Minibinder variants against a cupin domain-containing protein

The target is a cupin domain-containing protein from Pseudomonadota, possibly a single domain of it: MSLAPQKFSKGPYSATNPNCRFMNRSPKGAWTAPILMEWELTGESVTDEHVHDEFAYVIEGKLFVEADGVTVEANAGDTVCVPAGALGRYSAPEYARILGVYAPNPSGIPAKSNTYAKISGQGDSVQKPT

The starting design is a 64-residue helical minibinder: SKEEAEEYKKQIRELGIPIREKDPEEAGKLVVAYQAEVGESSDDPEEVKAFLEKVQRAAAKVLA

Here is the predicted structure of the unmutated complex.
Amino acid sequence: MSLAPQKFSKGPYSATNPNCRFMNRSPKGAWTAPILMEWELTGESVTDEHVHDEFAYVIEGKLFVEADGVTVEANAGDTVCVPAGALGRYSAPEYARILGVYAPNPSGIPAKSNTYAKISGQGDSVQKPT
Amino acid sequence: SKEEAEEYKKQIRELGIPIREKDPEEAGKLVVAYQAEVGESSDDPEEVKAFLEKVQRAAAKVLA
Repeated sequence: MSLAPQKFSKGPYSATNPNCRFMNRSPKGAWTAPILMEWELTGESVTDEHVHDEFAYVIEGKLFVEADGVTVEANAGDTVCVPAGALGRYSAPEYARILGVYAPNPSGIPAKSNTYAKISGQGDSVQKPT
Repeated sequence: SKEEAEEYKKQIRELGIPIREKDPEEAGKLVVAYQAEVGESSDDPEEVKAFLEKVQRAAAKVLA
């Protein structure tokens, strides 16, 4: 085990999730170190459910995070946690860029869902990757 | 090779855009399946290509 610092830069966009760029690794099987990614929403929401905590630090913009009937507004500089097992919905009516952190998943149980939707009045627009 | 795997990933991304537009639930299943079966760090062209074939079948169904 190395004690030297490790640098992780933004990776390429995910093959199946064009909103997301993983940094140190992707969520496959079990993991005991956190997984970091940068992701963004533009006039859209994403709903996901998994057995590990997810933290969202808002780098830029405004994010609404809903779970268990509660919605939290997060602005640049804020961090929100959606606890393990919750059905989380993250919404950015305009734009948000987020540093995401997946807490450990030692069980290796895969995510149950990861579904994007357009927010009112934007359903006709295609959100393209860059 | 690593370069072959990256090309297959690009094709998966390109097909995923219209799949998500037409059937967001199906696109979400592909996200979860890719995480479980392949992973973003894979540079094994055989397993990425196998997943591309799954995405192509989903596209044929969804975009037909």

Binder helix 1 lies along the target loop from Y13 to N19. Helix 2 touches that loop, the target's A111–N114 stretch, and its P27 and K28. The binder's loop residue E40 reaches target S14, A15, F22 and S26, and E47 in helix 3 forms a salt bridge with target K28. Nothing here has been made or measured; all structures and binding effects are computed.

Each variant carries one replacement in the binder and is compared with the baseline, the best design so far.

Variant 1. L30→Q comes out far behind in the prediction. In helix 2, L30 only grazes target T16, yet with glutamine no reliable placement on the target emerges. The leucine may matter mainly for the binder's own hydrophobic packing.

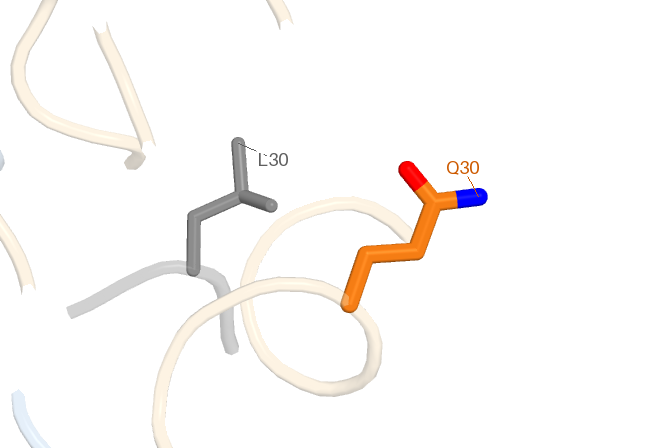
L30→Q overlaid on the baseline pose, with the old side chain gray, the new one orange and no target residue (blue in these close-ups) near enough to draw. In every panel, a dashed line is a polar contact in that particular model; only those that persist from model to model count as bonds in the text.

Variant 2. For K9→Y, the predicted effect is negative. Both side chains rest against target A15 from helix 1, so the ring finds no new partner. Binder D- and E-type side chains aside, the changes lie elsewhere: binder E40 adds a backbone hydrogen bond with target S26, but binder R13, Q35 and V38 lose their contacts with target Y13, P27 and K28, respectively.

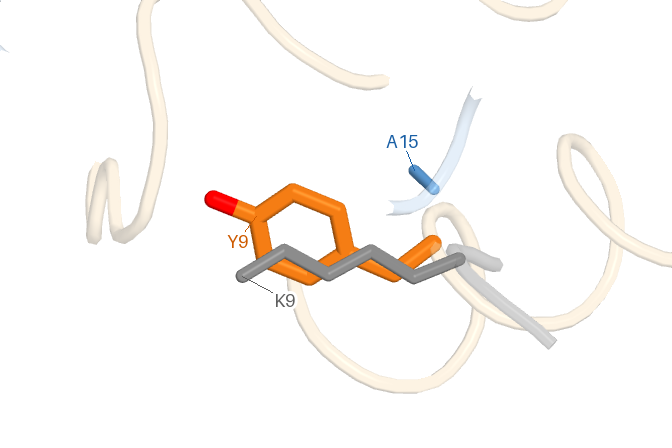
K9→Y beside target A15.

Variant 3. F51→L falls behind in the prediction. Either residue merely brushes target T16 from helix 3. Binder E37 and S41 gain backbone hydrogen bonds to target K28 and S26, while binder R13 loses its backbone bond with target A15. These exchanges do not clearly explain the result.

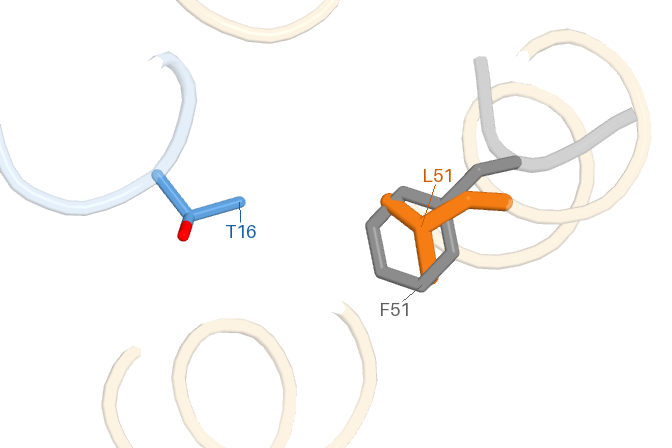
F51→L near target T16.

Variant 4. R13→L comes out ahead in the prediction and becomes the baseline. The helix 1 arginine hydrogen-bonds to the backbone of target Y13 and lies against S14 and A15. Leucine gives up Y13 and S14, keeps both the packing and the backbone bond with A15, and reaches target P18. Alanine and proline offer a nonpolar surface, which probably suits leucine better than a long charged chain. Binder V31 loses its contact with target N17.

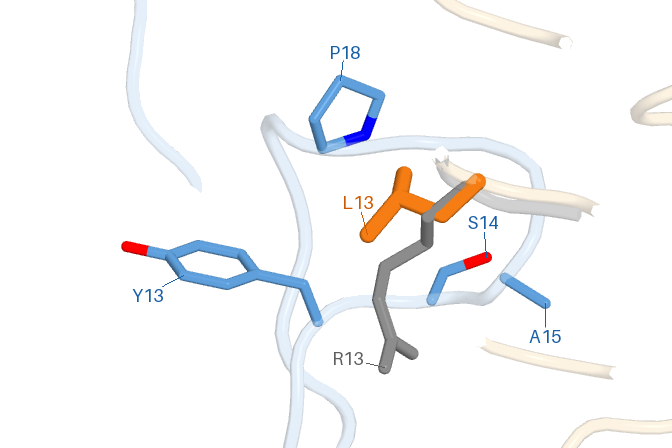
R13→L with target Y13, S14, A15 and P18.

Variant 5. V38→W has a large negative predicted effect. The backbone of this helix 2 valine hydrogen-bonds to target K28, whereas tryptophan makes only glancing contact there. The bulky ring likely disturbs the close approach that the bond requires, and new packing of binder F51 on target T16 does not compensate.

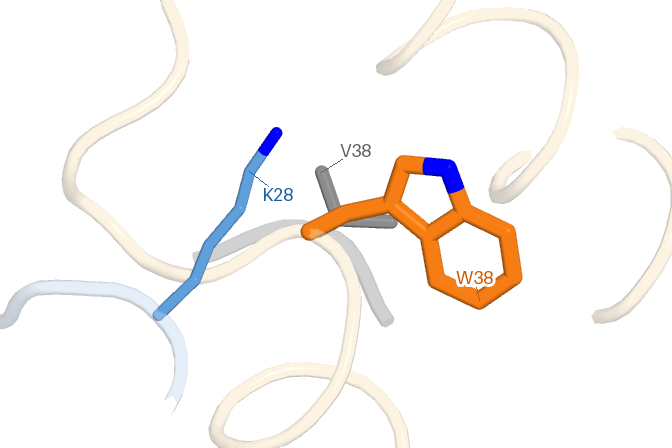
V38→W beside target K28.

Variant 6. The predicted effect of E40→D is positive, and it joins L13 in the baseline. In the binder loop, aspartate keeps glutamate's hydrogen bonds to target S14, A15 and S26, though it no longer packs against F22 or S26. Neighboring S41 now hydrogen-bonds with target S26, and binder I17 settles on target P18. The shorter acid may draw the loop closer while keeping the same polar partners.

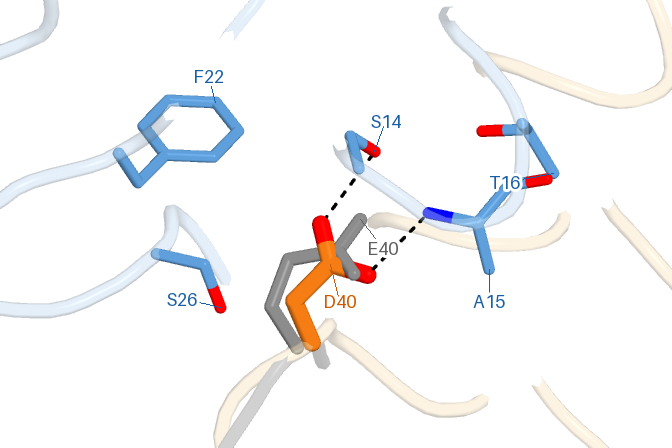
E40→D with target S14, A15, T16, F22 and S26.

Variant 7. I12→M lands far behind in the prediction. Isoleucine sits against target A15 from helix 1, and the methionine variant has no dependable modelled pose. Both are hydrophobic, so isoleucine's compact, branched shape may be what counts.

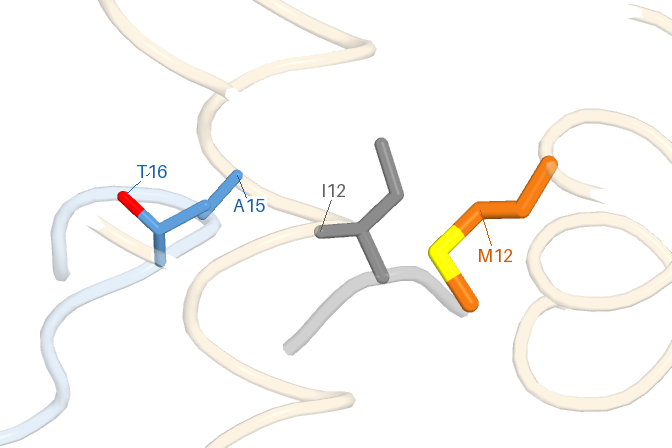
I12→M overlaid on the baseline pose, with target A15 and T16.

Variant 8. With R20→L, the predicted effect is strongly negative. This helix 1 arginine hydrogen-bonds to target N17 and N19 and lies against P18 and Y116. With leucine, the binder cannot be placed with any certainty, plausibly because leucine has neither the reach nor the hydrogen-bond donors for this site.

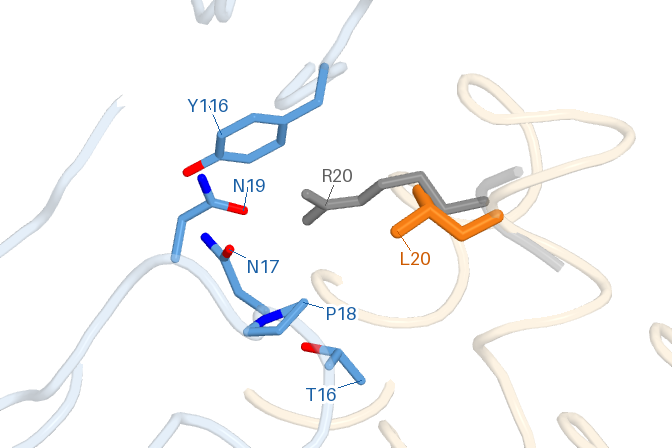
R20→L overlaid on the baseline pose, with target T16, N17, P18, N19 and Y116.

Variant 9. L30→G trails far behind in the prediction. As with glutamine, a residue that hardly meets target T16 is replaced and no convincing pose remains. Both replacements remove a hydrophobic side chain, which supports a role for leucine in holding the binder's helices together.

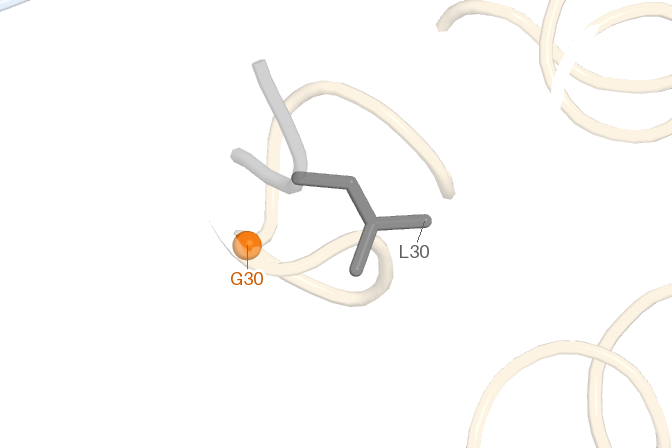
L30→G overlaid on the baseline pose, with no target residue near enough to draw.

Variant 10. V31→H comes out behind in the prediction. Histidine keeps valine's packing from helix 2 on target T16 and N114 and adds a hydrogen bond to T16. However, the binder's Q35, V38 and D40 lose their contact with target P27 and hydrogen bonds to K28 and S14, respectively. D40 gains contacts with target F22 and S26, and binder K9 nears the like-charged target R25. The polar ring seems to shift the wider interface.

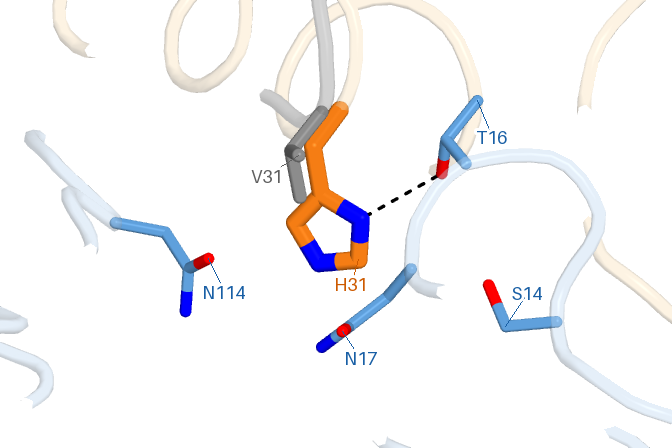
V31→H with target S14, T16, N17 and N114.

Variant 11. S41→K puts the design far behind in the prediction. The loop serine bonds with target S26 through both backbone and side chain, while lysine holds no lasting contact. Binder D40 adds bonds to S26, but L13 and I17 come away from target A15 and P18. A small hydroxyl side chain appears to fit this approach much better than a long charged one.

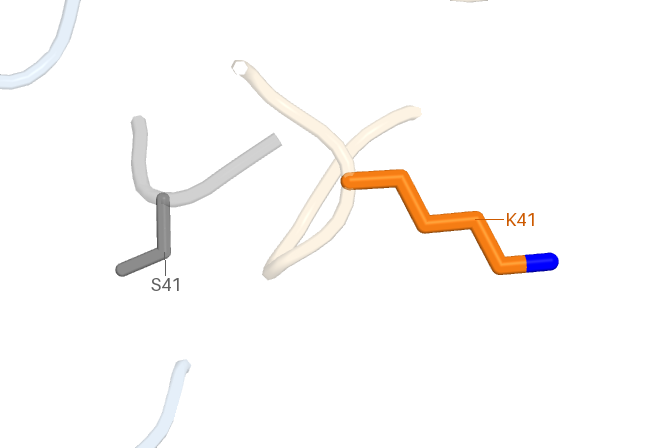
S41→K with the baseline binder overlaid on the variant's pose and no target residue near enough to draw.

Variant 12. The predicted effect of V32→F is large and negative. Valine touches target S113 from helix 2, and phenylalanine spreads across A111, K112, S113 and N114. Binder Q35 trades its packing on target P27 for hydrogen bonds to S26 and P27, while binder V31 and V38 lose target N114 and K28. The ring probably wedges the helix out of position.

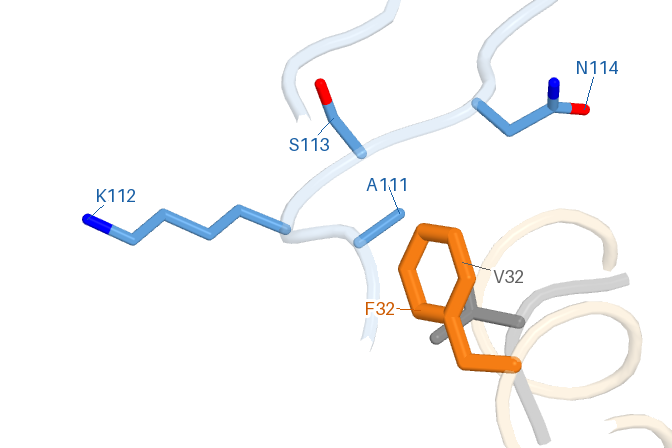
V32→F with target A111, K112, S113 and N114.

Variant 13. G16→Q moves ahead in the prediction and is carried forward with L13 and D40. Glycine makes no persistent contact from helix 1. Glutamine packs against target T16 and hydrogen-bonds to its backbone, apparently filling unused space, and it may also steady the helix. The gain comes despite binder R20 losing its bond to target N17.

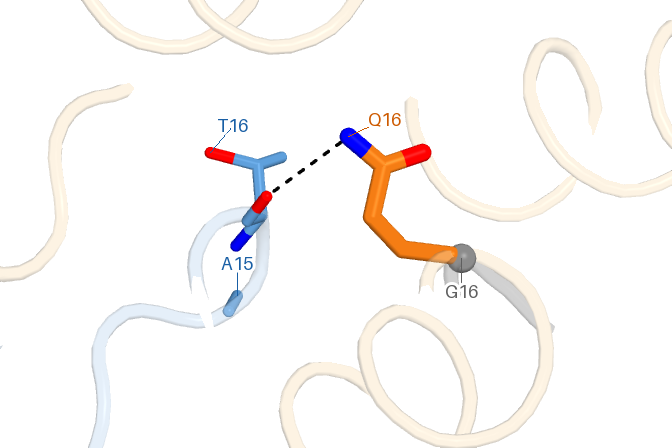
G16→Q with target A15 and T16.

Variant 14. K9→N has a negative predicted effect. Asparagine still touches target A15. Binder R20, Q35 and D40 gain hydrogen bonds elsewhere, but packing on target S113 and P27 and the bond from binder V38 to target K28 disappear. Tyrosine also cost those P27 and K28 contacts, so lysine may help set the binder's orientation, though its own contact does not show how.

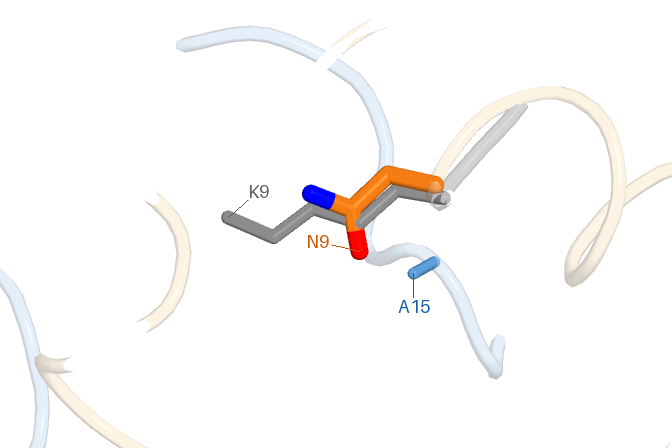
K9→N beside target A15.

Variant 15. V31→T ends up behind in the prediction. Threonine hydrogen-bonds to target T16 but no longer packs on N114. Binder E6 gains a salt bridge with target R25, which binder K9 also approaches, while contacts of binder I12, Q35 and V38 with target A15, P27 and K28 are lost. Threonine is about valine's size, so together with histidine it suggests that polarity is the problem here.

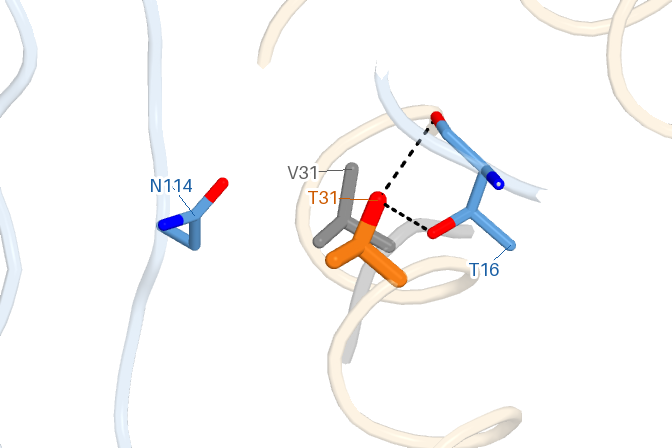
V31→T with target T16 and N114.

Variant 16. For G28→Q, the predicted effect is sharply negative. This helix 2 glycine only skims target N114 and T115. Glutamine packs on both and bonds to the N114 backbone, but binder V32 loses target S113. The gap may be too narrow for so long a side chain.

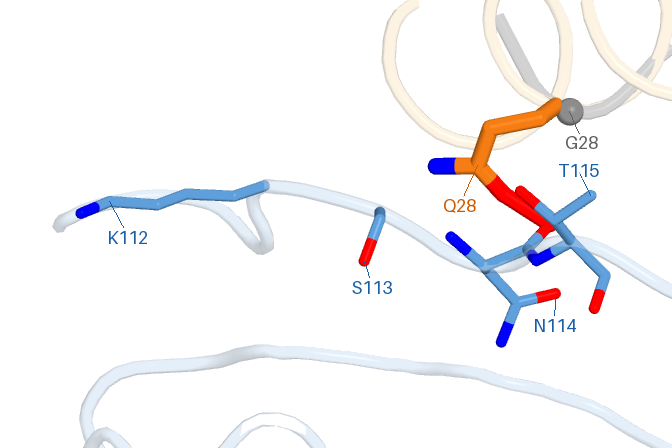
G28→Q with target K112, S113, N114 and T115.

Variant 17. G28→S comes out about level in the prediction, and the baseline keeps glycine. Serine makes the contacts that glutamine made, adds a hydrogen bond to target T115, and leaves binder V32 on target S113. A small residue seems to fit, although the extra contacts bring no clear predicted gain.

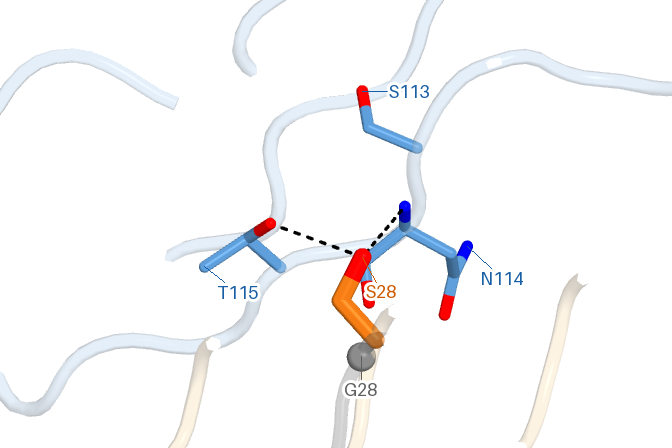
G28→S with target S113, N114 and T115.

The best design carries R13→L + G16→Q + E40→D. It comes out far ahead of the start in the prediction, with a confidently modelled interface: SKEEAEEYKKQILELQIPIREKDPEEAGKLVVAYQAEVGDSSDDPEEVKAFLEKVQRAAAKVLA

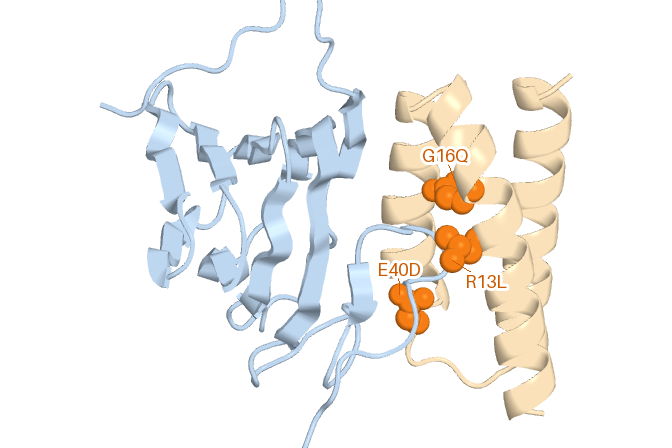
The final complex, with the target pale blue, the binder pale orange and the side chains that differ from the start as orange spheres.

Against this target, the predictions favor a close fit around its S14–N19 loop. Binder I12, L13 and I17 supply aliphatic side chains for target A15 and P18, and binder Q16 supplies an amide for the backbone of target T16. Binder R20 provides a long hydrogen-bond donor that reaches target N19 and lies on P18 and Y116. Beside it, binder E21 pairs with target K118, a contact no variant probes.

In the binder loop, the predictions favor short polar residues, D40 and S41, bonding with target S14, A15 and S26. Helix 2 does best with compact nonpolar valines at 31, 32 and 38, which accompany its packing on target T16 and the A111–N114 stretch and its backbone bond to target K28. Binder position 28 accepts glycine or serine. Binder K9, L30 and F51 are best kept despite their modest contacts.

The predictions disfavor bulky side chains at binder positions 28, 32, 38 and 41, polar ones at 30 and 31, glycine at 30, methionine at 12 and leucine at 20. An added contact is a poor guide alone, since several are accompanied by lost contacts at target P27, K28 or S113.